# Mutating a nanobody against a PPM-type phosphatase domain

The target was a PPM-type phosphatase domain-containing protein from Acidobacteriota.

Target sequence: MQLPFPRKKKSLAPAAPQPAPIAVPRMNEAEMAAVYHGKRIGGDFYDFLRVSPHVVLFGLLDVAGRHQENQTIVSAAQKTFRTMGTELFSGDDINESNAMLELSLQLNRTIMQTAGGVRSCPAFVGAYNDLLGTVCYSNAGHTPALLRDHTGITQLPATGLPFGLFSHVTHDAPTAALEAGAALLLVSRGVTEGKCRGEEFGLERVEKALEKATLSNAEQLCGKILDSVEQFMCAPPTHNDVTALALVRLSAAKAASA

Starting nanobody, numbered sequentially along the chain: QVQLQESGGGLVQPGGSLRLSCAASGTNIRSKVMGWYRQAPGKERELVASILNPRLIHYAESVEGRFTISRDNVKNTLYLQMNSLKPEDTAMYYCRDVNKESWGQGTQVTVSS

This is the structural model for those sequences.
């Protein structure tokens, strides 16, 4: 059988696709952003999706393995995230925890089907509700998210094991308050596992960087975090992608002056 | 860098018990999602148990109730206690950070029929 058209083998074998800056949905008195550094040799992936007038979904996936092997997994996960996220969260009077639990089950099934049982996908998936000032989330074996508010920094640790490991799992979908002036920060494993002379950067250093950061601009916050880990590493990154995602809720004073 | 050394395998009669160990160096397993995998002859590798912390543990259906995963954070060592062993548990057993791609040599468990 012959192809109807010649397909060139492109001399433009492009660098593995990187997530482009994604246009985040407009939000009242809040910002989301994600920033990554590196050549995309790993499986970091993020997405944002407005599913109702007051709810924006966001997620950060950390797929183990090489980028080429991960593209099928990432593509399938993004499709499930967007399709099921819209279906589960777009109704009136939804129970956000039940919807997040079902979204997590669907993501797990999709990743099991595309990755098999030997490849994990740590993930953090959240629903920001700007009417309630809350984040309902599932943390499937991902690095703890960091919530900074007036009381300090709280970790939002894993609520279940990574996606893609077991076909039947129980996940929890708790809710955290995100008050005005607070920020939620997600970082990929590339951040916490960044190394100098055998020492990892670690979550504690991420916390210290977050303590010092200005919380008025989500993209700048992400950039400061990524700069901190890159300054820690002894050599330029050669194979690790580092990704940060931030959700910042502006303070009443800051929002009035903007 | 990271080294994981499996041990504790051997030959055992059906109904017997074994305890596998996985000594880790170059990483602190306390903060990692760790797993025990097995590969029987002619079969694909399968994950049989995984742990992030004592409240986040999961087992494959085939071993639930018989196997117990645990770790000792002081010794930086992962364990798999295997009770009520069956001939179908015969396999090479591997420990692993589930987010890494490398495999060690493993430890052989053989349950005689």
């Amino acid at each position: 059988m012959q192809l109807p058209f010649p397909r060139k083998k492109k001399s433009l074998a492009p660098a593995a696709p990187q997530p482009a800056p994604i246009a985040v949905p407009r939000m009242n008195e809040a910002e989301m952003a994600a920033v990554y550094h590196g050549k995309r040799i790993g499986g970091d992936f993020y997405d944002f999706l407005r599913v109702s007038p007051h709810v924006v979904l966001f997620g950060l996936l950390d797929v183990a393995g090489r980028h080429q092997e991960n593209q099928t997994i990432v593509s399938a996960a993004q499709k499930t995230f967007r399709t099921m996220g819209t279906e589960l969260f777009s109704g009136d009077d939804i129970n956000e925890s039940n919807a997040m639990l079902e979204l997590s089950l669907q993501l797990n099934r999709t990743i099991m089907q595309t990755a098999g049982g030997v490849r994990s996908c740590p993930a953090f998936v959240g629903a920001y509700n700007d009417l309630l000032g809350t984040v309902c989330y599932s943390n499937a074996g991902h690095t703890p998210a960091l919530l900074r508010d007036h009381t300090g920094i709280t970790q939002l640790p894993a609520t279940g094991l990574p996606f893609g490991l077991f076909s039947h799992v129980t996940h929890d979908a708790p809710t955290a308050a995100l008050e005005a002036g607070a920020a939620l920060l997600l970082v990929s494993r590339g951040v916490t596992e960044g190394k100098c002379r055998g020492e990892e950067f670690g979550l504690e250093r991420v916390e210290k960087a977050l303590e010092k950061a200005t919380l008025s601009n989500a993209e700048q916050l992400c950039g400061k975090i990524l700069d901190s880990v890159e300054q820690f590493m002894c050599a330029p990154p050669t194979h690790n992608d580092v990704t940060a995602l931030a959700l910042v809720r502006l303070s009443a004073a800051k929002a009035a002056s903007a | 860098q990271v080294q994981l050394q499996e041990s504790g395998g051997g030959l055992v009669q059906p109904g017997g018990s074994l305890r596998l160990s996985c000594a880790a160096s170059g990483t602190n397993i306390r903060s990692k999602v760790m797993g025990w995998y097995r590969q029987a002859p002619g079969k694909e590798r399968e994950l049989v148990a995984s742990i992030l912390n004592p409240r986040l543990i999961h087992y494959a259906e085939s071993v639930e109730g018989r196997f117990t995963i645990s770790r000792d954070n002081v010794k930086n060592t992962l364990y798999l206690q295997m009770n009520s062993l069956k001939p179908e548990d015969t396999a090479m057993y591997y420990c692993r950070d589930v987010n890494k791609e490398s495999w060690g040599q493993g430890t052989q468990v053989t349950v005689s029929s």

All structures and outcomes here were computed rather than measured, so read every effect on binding as a prediction.

1. Consider N99→I, in the binder's CDR3 loop. Relative to the starting nanobody, which was the first working design, predicted affinity was lowered. N99 had hydrogen-bonded to target S120 and rested against target P122 and R189. Isoleucine kept the packing, but its hydrocarbon side chain could not make the hydrogen bond, and binder V98 also lost contact with S120. The position appeared to need a polar group, and N99 stayed.

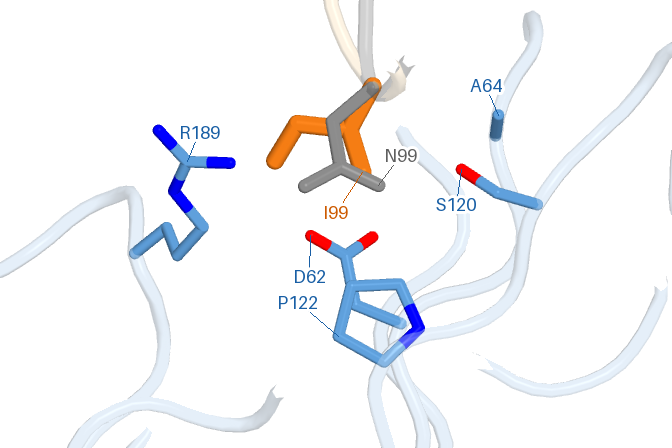
N99→I near target S120, P122 and R189, with the old side chain in gray, the new one in orange and target residues in blue. The close-ups each come from a single predicted structure, whose polar contacts are dashed; the description keeps to bonds found in a majority of the models.

2. Had the binder taken on L52→D, in CDR2, the predicted result would have been a large loss of binding. L52 had only grazed target A158 and L161. Aspartate made similarly faint contacts, now also with target G141 and G160, and binder V98 again left target S120. Such small changes did not explain the size of the loss. Possibly a charge was costly beside this uncharged patch, or leucine helped to shape the loop. L52 was retained.

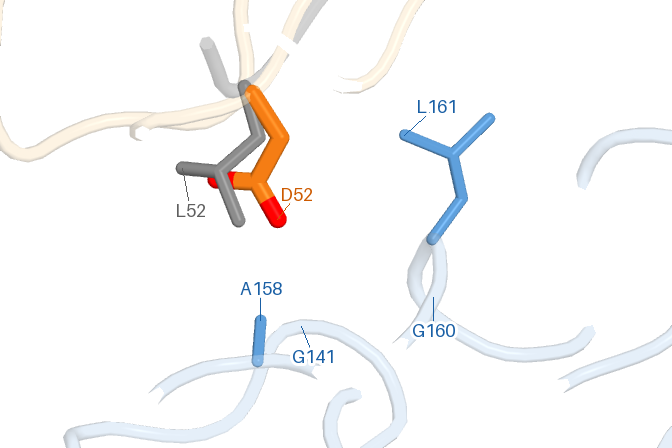
L52→D beside target G141, A158, G160 and L161.

3. The complex formed by the target and the binder bearing I57→K, in CDR2, was predicted to be tighter than with the working design. Both side chains merely brushed target L161, so the contacts offered no explanation. Lysine generally suits a water-exposed position better than isoleucine, which may have mattered here. I57→K entered the working design.

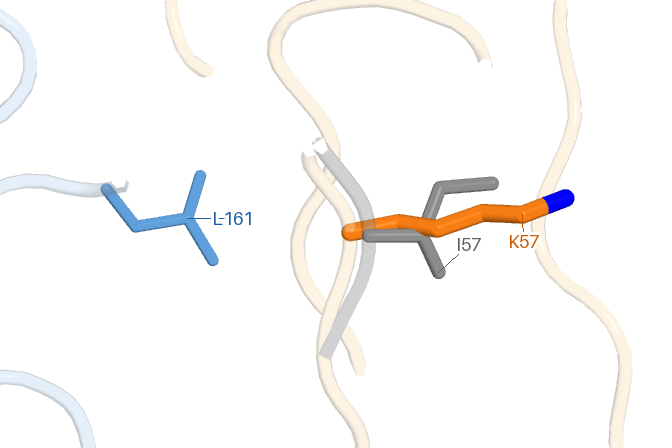
I57→K with target L161.

4. Consider L52→A, in CDR2. Relative to the working design, modelled affinity fell sharply. Leucine's light contacts with target G141, A158 and L161 dwindled to A158 alone, and the binder shifted on the target. Binder T27 gained a hydrogen bond to target E200, while binder V33 and H58 met target G141 and L161, respectively. However, binder S50 came away from target F166, and binder V98 from target S120. Together with step 2, this suggested that leucine's nonpolar bulk helped to seat the binder despite little direct contact. The mutation was dropped.

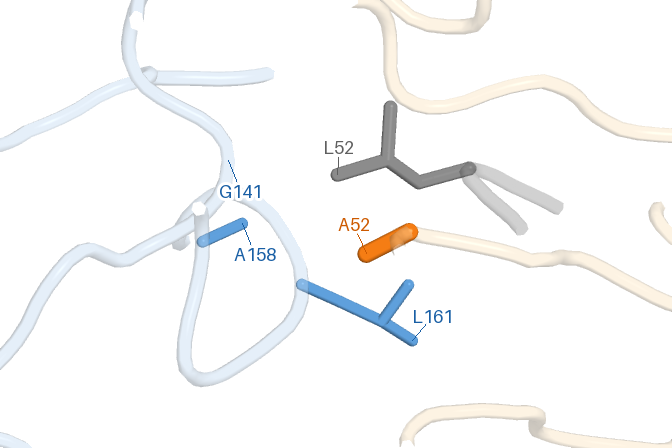
L52→A near target G141, A158 and L161.

5. Had the binder taken on K32→P, in CDR1, a large loss of binding would have been expected. K32 had formed salt bridges with target E193 and E200, whereas the proline variant could not be placed reliably on the target. Proline both removes the positive charge and restricts the backbone, so a distorted loop may have mattered as much as the missing bridges, or more. The working design was unchanged.

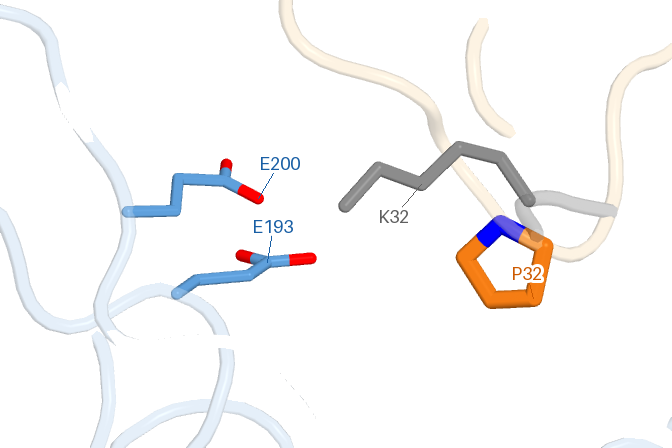
K32→P with target E193 and E200.

6. The complex with the binder bearing L56→I, in CDR2, was computed to be tighter than with the working design. Leucine had lain against target A158, T159 and G160; isoleucine lay against T159, G160 and L161. The two side chains are the same size, but isoleucine branches closer to the backbone. That shape may have fitted this target loop better by reaching the hydrophobic L161. L56→I was carried forward alongside I57→K.

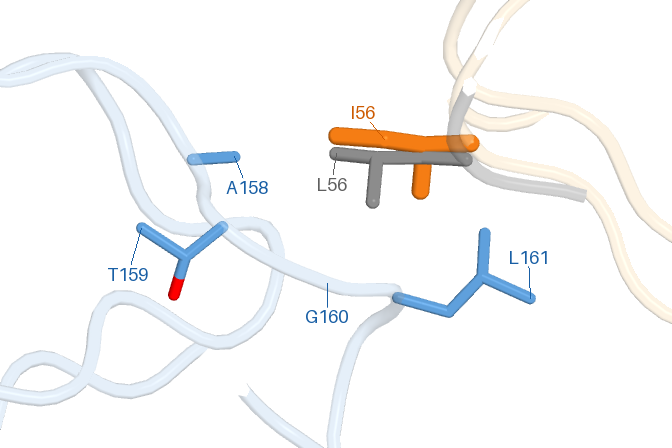
L56→I along target A158, T159, G160 and L161.

7. Consider V33→L + L52→I + H58→I, spanning CDR1 and CDR2. Predicted affinity dropped far below that of the working design. Binder V33 had sat against target P162, binder H58 against target F166 and V169, and binder L52 had skimmed the patch around target A158. The variant gave no trustworthy bound arrangement, so its contacts could not be read. The earlier sensitivity of position 52 made L52→I a suspect, but no single mutation could be blamed. None was kept.

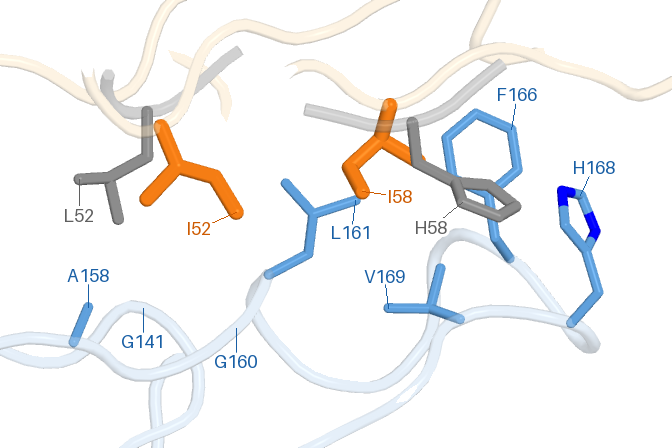
H58→I and L52→I among target G141, A158, L161, F166 and V169.

8. Had the binder taken on H58→G + V98→F + N99→D, in CDR2 and CDR3, the predicted result would have been a loss of binding. Glycine gave up histidine's packing against target F166 and V169, while F98 touched the same target residues as valine, S120 and L165. D99 traded the hydrogen bond to S120 for a salt bridge with target R189, but also brought its negative charge close to target E193. Elsewhere, binder K32 lost its bridge to target E200. Repulsion and lost bonds may have outweighed the gains, although the three effects could not be separated. The set was discarded.

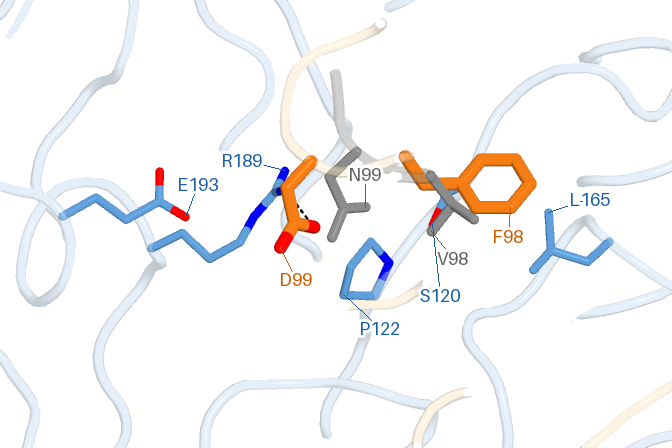
N99→D and V98→F with target S120, P122, L165, R189 and E193.

9. The complex with the binder bearing K32→E + H58→G + K100→R, one mutation in each CDR, was predicted to be tighter than with the working design. E32 lost lysine's two salt bridges and sat near the like-charged target E193, and G58 only grazed target L161 and F166. Binder K100 had paired with E193 while lying near the positive target R189. R100 rested against E193 and bridged to both it and target E200, though close to target K195. New hydrogen bonds involving backbone atoms joined binder Y59 to target H168 and binder R96 to target V118, while binder V98 lost its packing. Arginine's broad charged group may have taken over the role of K32, but the gain could be credited only to the trio. All three joined the working design.

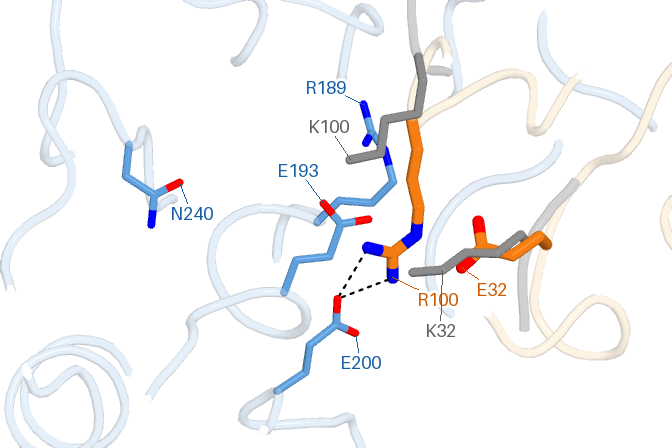
K100→R and K32→E with target R189, E193, E200 and N240.

10. Consider G58→Y, in CDR2. Relative to the working design, computed affinity was lowered. Where glycine had made little contact, tyrosine pressed against target L161, F166 and V169 and hydrogen-bonded to the backbone of target T170. Binder S50, however, lost its contact with L161. The richer contacts did not explain the outcome, though the large ring may have disturbed its neighbours' fit. G58 stayed.

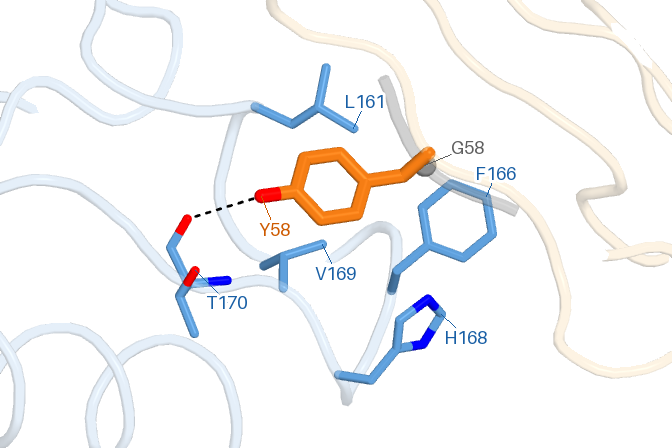
G58→Y beside target L161, F166, H168, V169 and T170.

11. Had the binder taken on R96→K, in CDR3, weaker binding would have been expected. Arginine had hydrogen-bonded to the backbone of target V118, whereas lysine found no lasting partner. Binder E101 also lost its hydrogen bond and packing with target H67. Since the charge was preserved, arginine's reach and hydrogen-bonding geometry were probably what counted. R96 was retained.

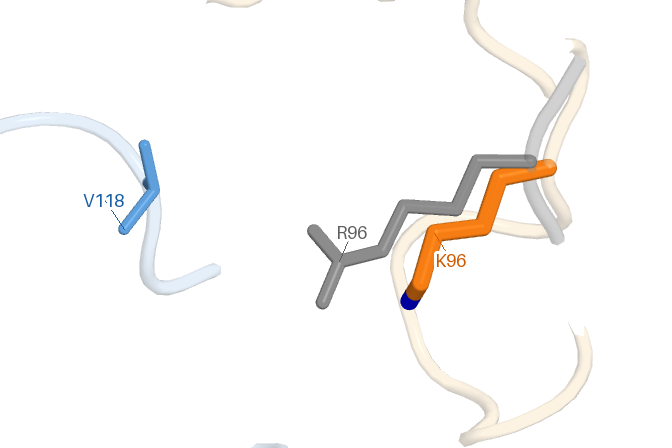
R96→K with target V118.

12. The complex with the binder bearing V33→D + I56→F + E101→M, across all three CDRs, was predicted to be far looser than with the working design. Binder V33 had touched target P162, binder I56 had covered target A158 through L161, and binder E101 had hydrogen-bonded to target H67. No dependable placement emerged for the variant. A charge against proline, an oversized ring and a missing hydrogen bond were all plausible causes, but none was tested alone. The working design stood.

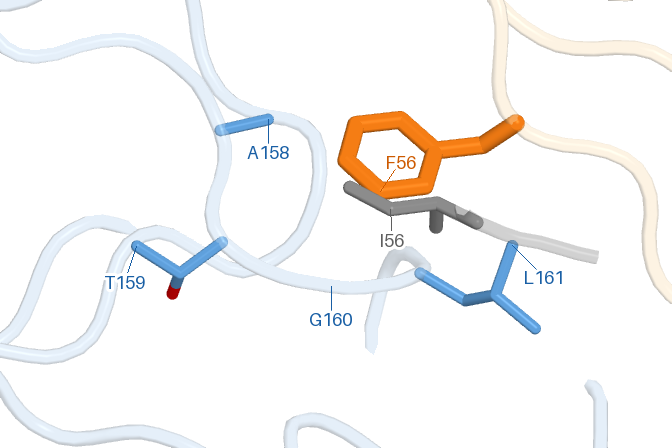
I56→F along target A158, T159, G160 and L161.

13. Consider R100→F, in CDR3. Predicted affinity fell relative to the working design. Arginine's salt bridges with target E193 and E200 disappeared, and phenylalanine made no persistent contact in their place. The hydrogen bonds from binder R96 to target V118 and from binder E101 to target H67 went too. A nonpolar ring seemed poorly matched to this acidic patch, and the mutation was dropped.

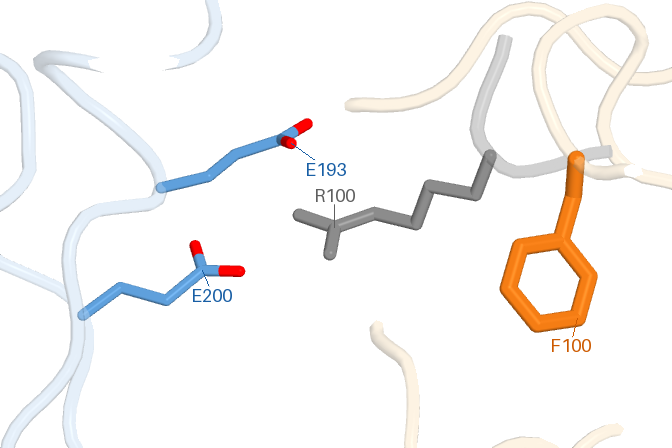
R100→F with target E193 and E200.

14. Had the binder taken on R100→H, the predicted result would have been essentially no change in binding. Histidine lacked arginine's salt bridges, but it still lay against target E193, hydrogen-bonded to both E193 and target R189, and avoided the like-charge pairing with target K195. Set beside step 13, this suggested that polar contact with E193 mattered more than a full positive charge. With no clear gain, R100 stayed.

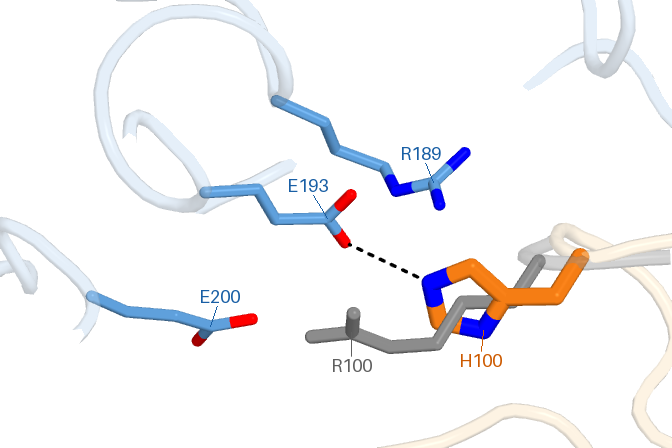
R100→H with target R189, E193 and E200.

The best design overall carried K32→E + L56→I + I57→K + H58→G + K100→R. It was predicted to bind far better than the starting nanobody, and its interface was modelled with confidence.

Final nanobody: QVQLQESGGGLVQPGGSLRLSCAASGTNIRSEVMGWYRQAPGKERELVASILNPRIKGYAESVEGRFTISRDNVKNTLYLQMNSLKPEDTAMYYCRDVNRESWGQGTQVTVSS

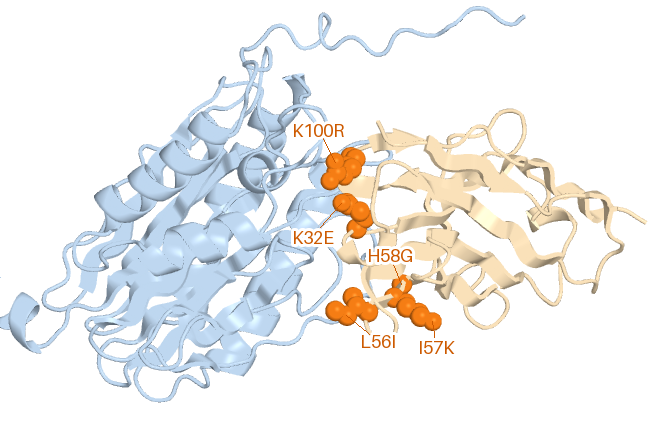
The whole final complex, with the target in pale blue, the binder in pale orange and side chains that differ from the start as orange spheres.

The predictions favored a binder that met the target's largely nonpolar stretch from A158 to F166 with small or aliphatic side chains. Binder V33 covered target P162, binder L47 and S50 met target F166, and isoleucine at binder position 56 reached target L161. Leucine was preferred at binder position 52 and lysine at 57, although neither made much contact. Glycine did better than tyrosine at 58.

In CDR3, the predictions favored specific polar partners: binder R96 for the backbone of target V118, binder N99 for target S120, and arginine or histidine at binder position 100 for target E193. Binder E101 bonded to target H67, but was never mutated alone. The changes to avoid in the binder were proline at 32, alanine or aspartate at 52, lysine at 96, and nonpolar side chains at 99 or 100.